Designing a minibinder against a rhodanese-like domain

The surface covered by the binder is a largely nonpolar patch on a rhodanese-like domain-containing protein from the Terrabacteria group. It is made of one face of a helix, the loops beside it and the start of the target's chain. The binder, an 89-residue miniprotein, meets it mainly with side chains from its β-strands. All structures and binding effects described here come from computation, and none has been measured.

Target sequence: MLASYEEVKATVEQQANASAVLIDSRSHDRYAGKVEPIDRIAGHIPGAVNYFWKEGLTDGTFKDSDMQRERFAAMNIDQPVIVYCGSGITATPNYIALKQAGYQHVKLYAGSYSDWISYPDNSVE

Starting binder sequence: HEKFKWKLEILQKTPDSIPAILTIYDENGNIVALAMFNYSKEKGPEFGPFAVKHERIKKVLEKLKDIEFVSVELVEKALDEEGVKHEKI

Predicted complex (target, then binder):
Amino acid sequence: MLASYEEVKATVEQQANASAVLIDSRSHDRYAGKVEPIDRIAGHIPGAVNYFWKEGLTDGTFKDSDMQRERFAAMNIDQPVIVYCGSGITATPNYIALKQAGYQHVKLYAGSYSDWISYPDNSVE
Amino acid sequence: HEKFKWKLEILQKTPDSIPAILTIYDENGNIVALAMFNYSKEKGPEFGPFAVKHERIKKVLEKLKDIEFVSVELVEKALDEEGVKHEKI
């Protein structure tokens, strides 16, 4: 399932009242705005939490369902989740890892951070 | 020989883009391959393999990497050509 830009924008505008969780799948340094080798604006989509997609793997092998459930344990498994990255491809491991952990409502924002910042009125954190 | 289960999820189908995810599982349900496919008119085919550990499965993914529009039939063909026992889920 894909999340539209409008779904992501609505989630951002709901802030603390948002039912959905935004997951930034990029490295911590890109999420924190410390490094941005690809996009023109450093930071992350407002309200997003960071789960680096490589943390879904151990020694190049995908973690099992128990390990993924433990990794996402700070989150509520019943909440809708929207995953993104820089341009949509590296969000795929988190999309599958969340489903593997038992999340029922997982969407992928294909445009990701690059699409978000292409709109001049959008802020970043 | 080990029998692999697999799933192809088409995330969206438009005239310009068909993003899809291929997931391949071993007999124990562990993910042994994950790949995203996308095609767009502007970029052409895009392929992002992740977490591939089995040599024959690597060869299956190599057969699929330049495909514009992935399908169940093309995945089945690639698996069959590499002699991989499989079941679509």

In the starting model, binder Ile21, Leu34 and Met36 lie across the target helix, which presents Thr92, Pro93, Tyr95 and Ile96. On one side, binder Glu9, Leu11 and Gln12 meet the area formed by target Leu2, Tyr95 and Lys99. On the other, binder Phe50 rests against target Trp53, Ile89, Thr90 and Pro93, while binder Ile31 and Ala51 reach target Phe62.

Each candidate carries one replacement in the binder and is compared with the incumbent, the best design up to that point. A replacement is carried forward only when its candidate becomes the incumbent.

Candidate 1. Asn38Asp ranks worse than the starting design, which remains the incumbent. Neither side chain makes a lasting contact with the target from this site on the third strand. Elsewhere, binder Phe50 gains target Phe62 but loses Ile89 and Thr90, and binder Ala51 leaves target Leu57. The added negative charge may shift how the binder sits, although no direct contact explains the result.

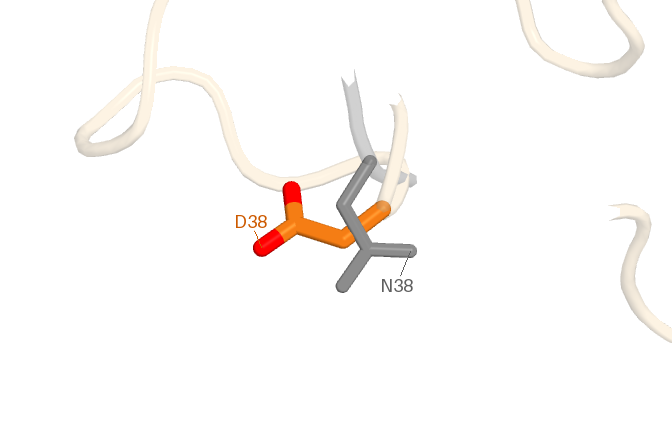
Asn38Asp, with no target residue near enough to draw; in the close-ups the old side chain is gray, the new one orange and target residues blue. Here and below, any dashes link polar atoms that lie close in one sampled model; the discussion ignores those that don't recur across predictions.

Candidate 2. Ala51Gly is predicted to bind better and becomes the incumbent. Alanine, in the loop just after binder Phe50, rests against target Leu57 and Phe62, whereas glycine only grazes these residues and Gly60. Binder Ile31 also picks up a contact with target Gln100. Removing the methyl group may relieve crowding or free the backbone to settle against the target.

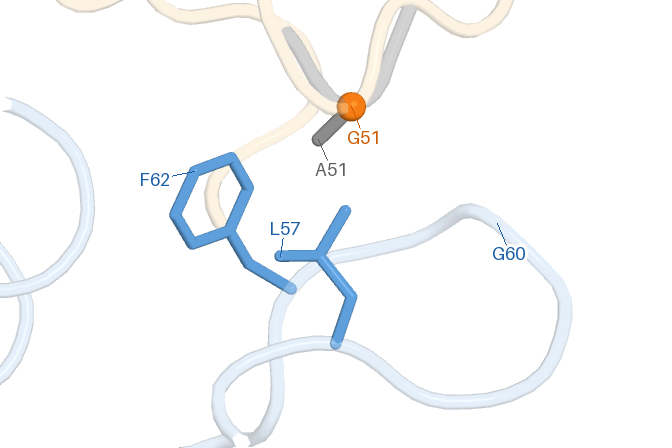
Ala51Gly beside target Leu57, Gly60 and Phe62.

Candidate 3. With Glu9Gln the design ranks worse, so the incumbent stands. From the first strand, the glutamate forms a salt bridge with target Lys99, lies against and hydrogen-bonds to Tyr95, and makes a hydrogen bond to the Met1 backbone. Glutamine keeps only faint contact with target Ile96 and Lys99. Since the two side chains are about the same length, the missing negative charge is the likely cause.

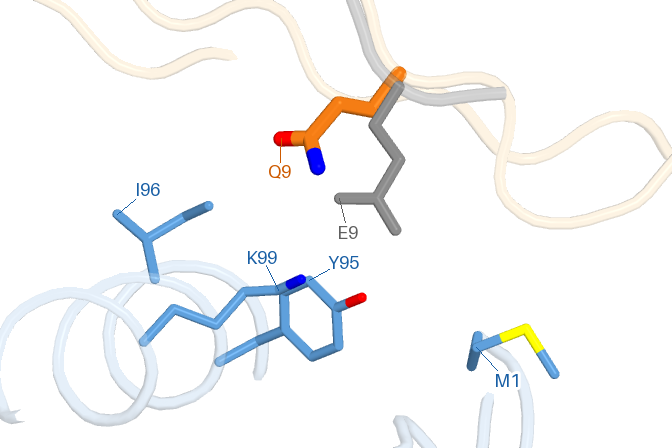
Glu9Gln with target Met1, Tyr95, Ile96 and Lys99.

Candidate 4. Leu34Asn is predicted to bind worse and is dropped. Leucine on the third strand bridges target Phe62 and the helix residues Thr92, Pro93 and Ile96. Asparagine retains Phe62 alone. Its smaller, polar side chain probably leaves this mostly hydrophobic part of the helix poorly covered.

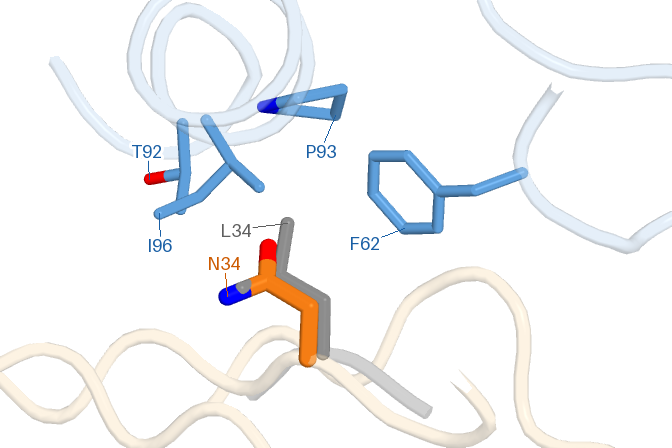
Leu34Asn among target Phe62, Thr92, Pro93 and Ile96.

Candidate 5. Glu9Asp ranks far worse than the incumbent and is not kept. Aspartate preserves the charge but is one methylene shorter. It loses the interactions with target Met1, Tyr95 and Lys99 and merely brushes Ile96. Farther away, binder Ile31 parts from target Gln100, and binder Lys53 from target Thr61. Together with the glutamine result, this suggests that the site needs both a carboxylate and the reach to place it.

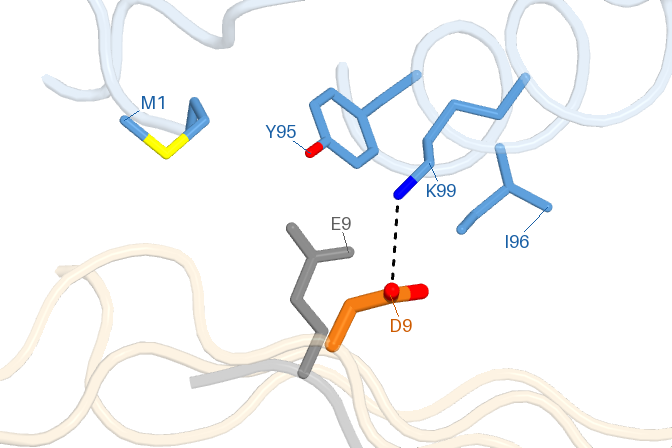
Glu9Asp with target Met1, Tyr95, Ile96 and Lys99.

Candidate 6. Phe50Tyr is predicted to bind far worse, leaving the incumbent in place. On the fourth strand, tyrosine keeps the phenylalanine's contacts with target Trp53, Ile89, Thr90 and Pro93, but not with Phe62. It adds hydrogen bonds to the backbone of target Ile89 and Thr90, and binder Glu46 comes to touch Ile89. These gains do not account for the outcome. One plausible reading is that burying the hydroxyl costs more in lost water contacts and crowding than its hydrogen bonds repay.

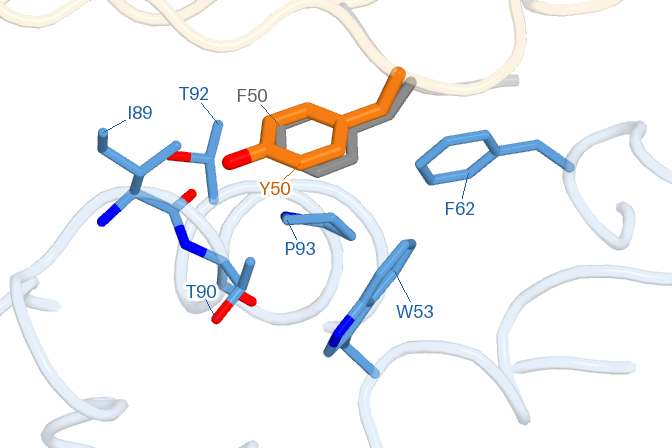
Phe50Tyr with target Trp53, Phe62, Ile89, Thr90, Thr92 and Pro93.

Candidate 7. The replacement Leu11Glu ranks worse and is set aside. Leucine on the first strand touches both Leu2 and Tyr95 of the target. Glutamate gives up Tyr95 and lies against Met1 and Leu2, hydrogen-bonding to their backbone. Binder Pro19 and Ile21 gain contacts with target Leu2 and Met1 respectively, while binder Gln12 loses Leu2 and binder Glu9 loses its bond to Met1. Polar contacts with a chain end, which is often mobile, seem a poor exchange for nonpolar cover of Tyr95.

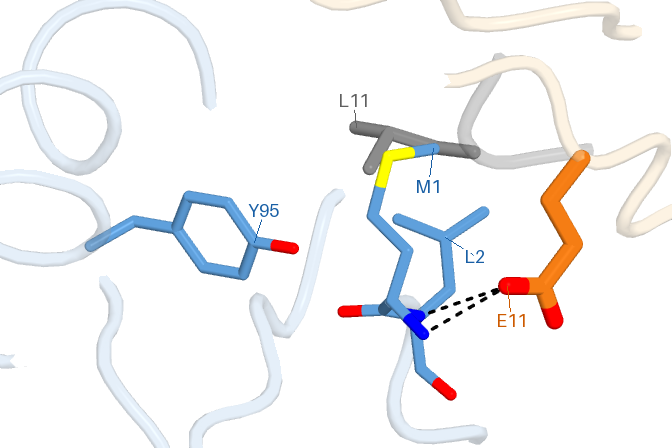
Leu11Glu next to target Met1, Leu2 and Tyr95.

Candidate 8. Lys53Met ranks about the same, and the incumbent is retained. Lysine and methionine both lean on target Thr61 from a binder loop. The contact probably uses the nonpolar length that the two side chains share, with little contribution from the charge.

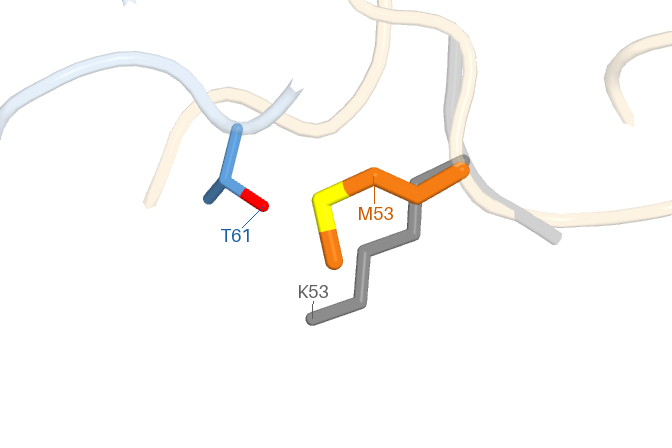
Lys53Met beside target Thr61.

Candidate 9. For Phe50Gln, predicted binding is far worse, and the replacement is discarded. The ring's contacts with target Trp53, Phe62, Ile89, Thr90 and Pro93 all disappear, and glutamine finds no consistent partner. Binder Ile31 and Lys53 also lose target Gln100 and Thr61 respectively. A flexible amide apparently cannot stand in for a broad nonpolar ring, which may help seat the rest of the interface.

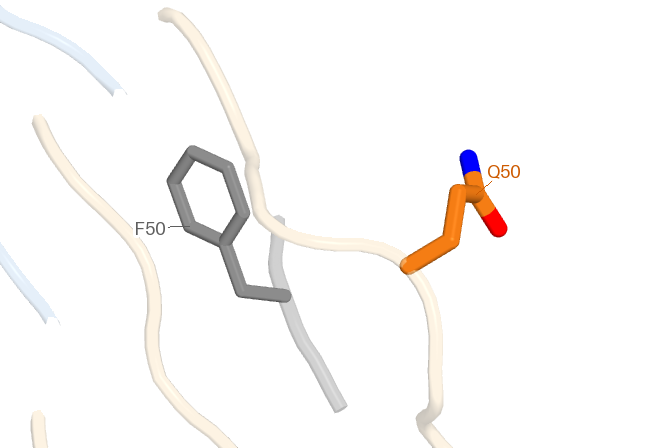
Phe50Gln, with the old binder superimposed on the new pose and no target residue near enough to draw.

Candidate 10. Leu11Gln is predicted to bind worse and does not displace the incumbent. Like glutamate at this position, glutamine touches target Met1 and Leu2 but leaves Tyr95. Binder Glu9 also stops lying against Tyr95 and loses its hydrogen bond to Met1. As a neutral and a charged side chain both fall short, the common problem is probably the loss of leucine's hydrophobic contact with the tyrosine.

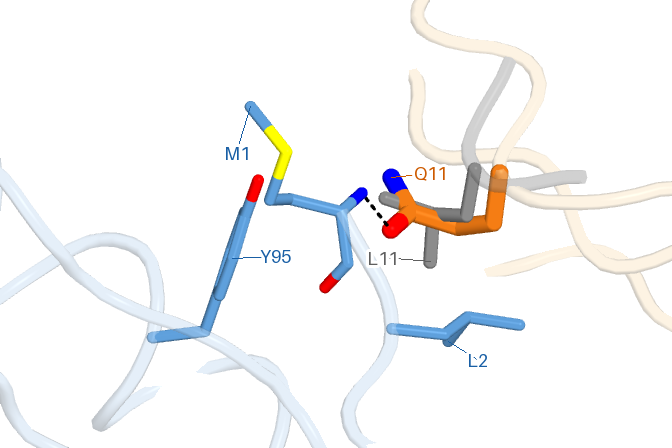
Leu11Gln next to target Met1, Leu2 and Tyr95.

Candidate 11. Phe50His ranks far worse and is not carried forward. The smaller, more polar ring still reaches target Trp53 and Pro93, but loses Phe62, Ile89 and Thr90. Aromatic character alone thus seems insufficient. Tyrosine, glutamine and histidine all bring polar atoms into a site that appears to favor a hydrocarbon ring of phenylalanine's size.

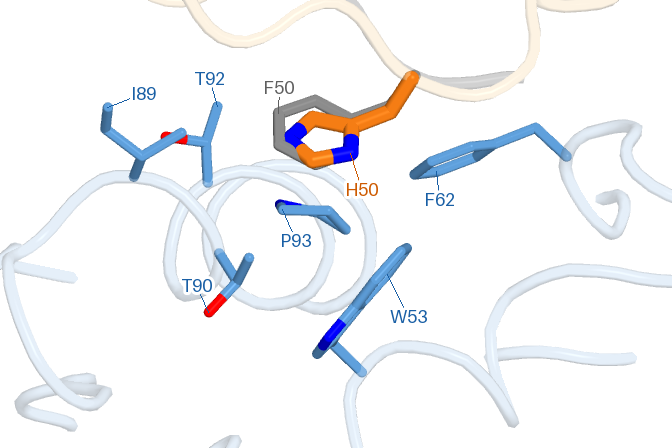
Phe50His with target Trp53, Phe62, Ile89, Thr90, Thr92 and Pro93.

Candidate 12. Pro19Ile ranks better and takes over as the incumbent, with Gly51 retained. Proline on the second strand only skims target Leu2. Isoleucine is similarly light in its contact with Leu2 and also grazes Ala110, while binder Glu9 loses its hydrogen bond to target Met1. These small shifts do little to explain the gain. Isoleucine suits β-strands and restores the backbone NH that proline lacks, so it may act by steadying the binder's own sheet.

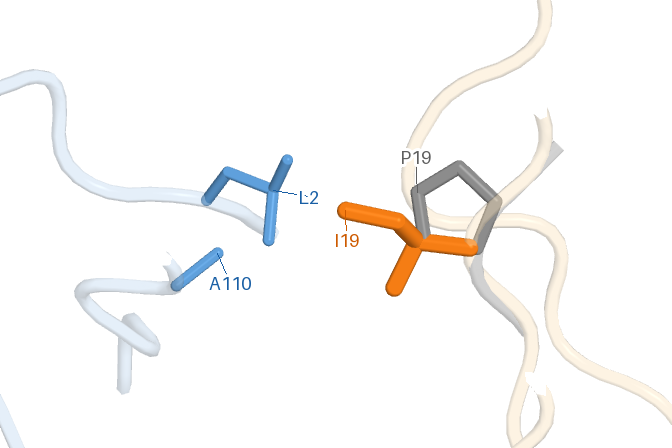
Pro19Ile near target Leu2 and Ala110.

Candidate 13. Ile31Val is predicted to bind about as well as the incumbent, which stays. From this loop position, valine reaches target Phe62 and Gln100 just as isoleucine does. Binder Met36 gains target Gly88 and binder Phe50 gains target Phe62, without a clear benefit. A slightly smaller branched hydrophobic side chain seems to be enough here.

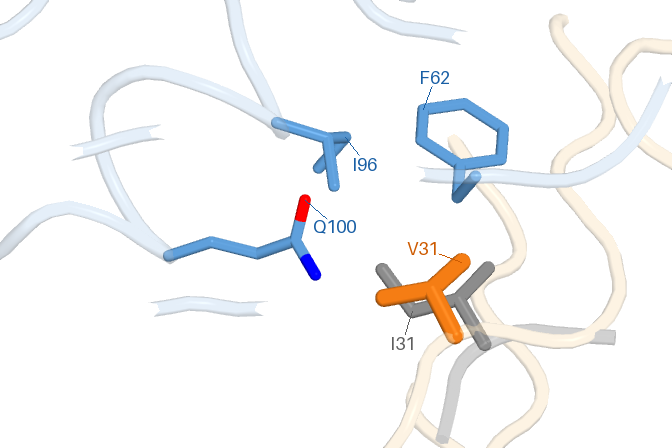
Ile31Val with target Phe62, Ile96 and Gln100.

Candidate 14. With Ile31Glu, the design ranks far worse and is rejected. Glutamate still touches target Phe62 but loses Gln100, and binder Met36 again gains target Gly88. Given that valine is tolerated, the likely difficulty is a carboxylate placed against an aromatic ring, where it is partly shielded from water and has no charged partner.

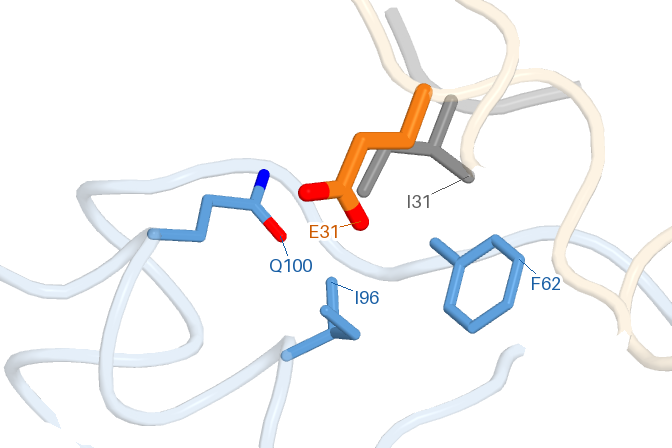
Ile31Glu with target Phe62, Ile96 and Gln100.

Candidate 15. Ile21Lys is predicted to bind far worse, and the incumbent holds. Isoleucine on the second strand sits against Thr92, Tyr95 and Ile96 of the target helix. With lysine, the binder cannot be placed reliably on the target, so its new contacts are unknown. Forcing a long, charged side chain onto this mostly nonpolar face is a likely cause.

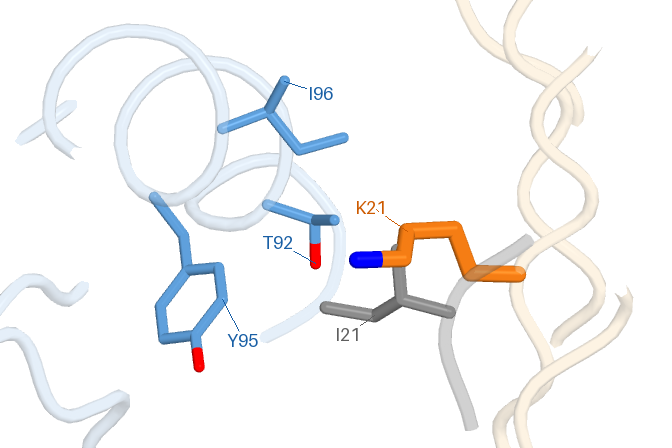
Ile21Lys with target Thr92, Tyr95 and Ile96.

Candidate 16. Asp66Asn leaves the ranking essentially unchanged and is not adopted. This loop residue has no persistent contact with the target in either form, which fits the lack of an effect from removing its charge.

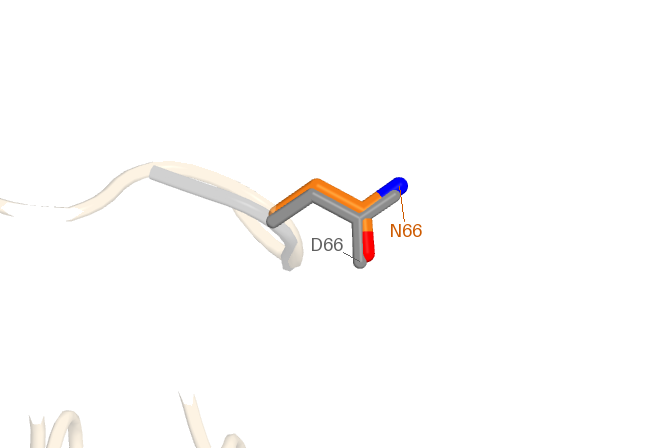
Asp66Asn, with no target residue within drawing distance.

Candidate 17. His54Asn ranks level with the incumbent, which is kept. Neither side chain engages the target consistently from this loop. Neighboring binder Lys53 gains a hydrogen bond to the backbone of target Asp59, but this peripheral bond brings no evident gain in predicted binding.

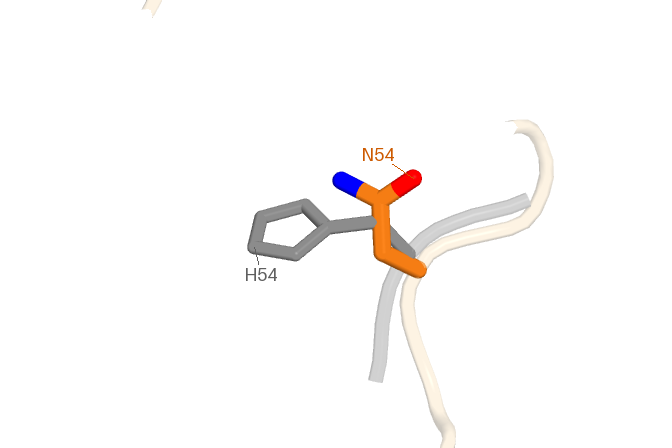
His54Asn, with no target residue close enough to be shown.

The best design overall is candidate 12, which combines Ala51Gly and Pro19Ile. It ranks far better than the starting design, and its interface is predicted with confidence.

Final binder sequence: HEKFKWKLEILQKTPDSIIAILTIYDENGNIVALAMFNYSKEKGPEFGPFGVKHERIKKVLEKLKDIEFVSVELVEKALDEEGVKHEKI

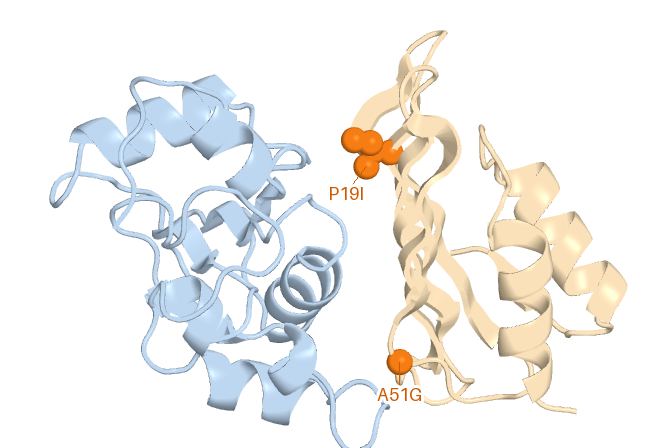
The final complex, with the target in pale blue, the binder in pale orange and the side chains that differ from the start as orange spheres.

Against this target, the predictions favor a hydrophobic center. Binder Ile21 and Leu34 supply aliphatic cover for the helix face of target Thr92, Pro93, Tyr95 and Ile96, and binder position 50 needs phenylalanine against target Trp53, Ile89, Thr90 and Pro93. Leucine at binder position 11 suits target Leu2 and Tyr95, and either isoleucine or valine at 31 suits target Phe62 and Gln100. Binder Met36 and Gln12 also contact the target, but neither is varied here. The key polar residue is binder Glu9, whose charge and length both appear necessary to engage target Tyr95 and Lys99.

Around this center, the predictions favor glycine at binder position 51 and isoleucine at 19, although both have only light contact with the target. Loop positions 53, 54 and 66 tolerate the replacements tried. They argue against the polar or charged side chains tried at 11, 21, 31, 34 and 50, even where new hydrogen bonds form, against shortening or neutralizing Glu9, and against aspartate at 38.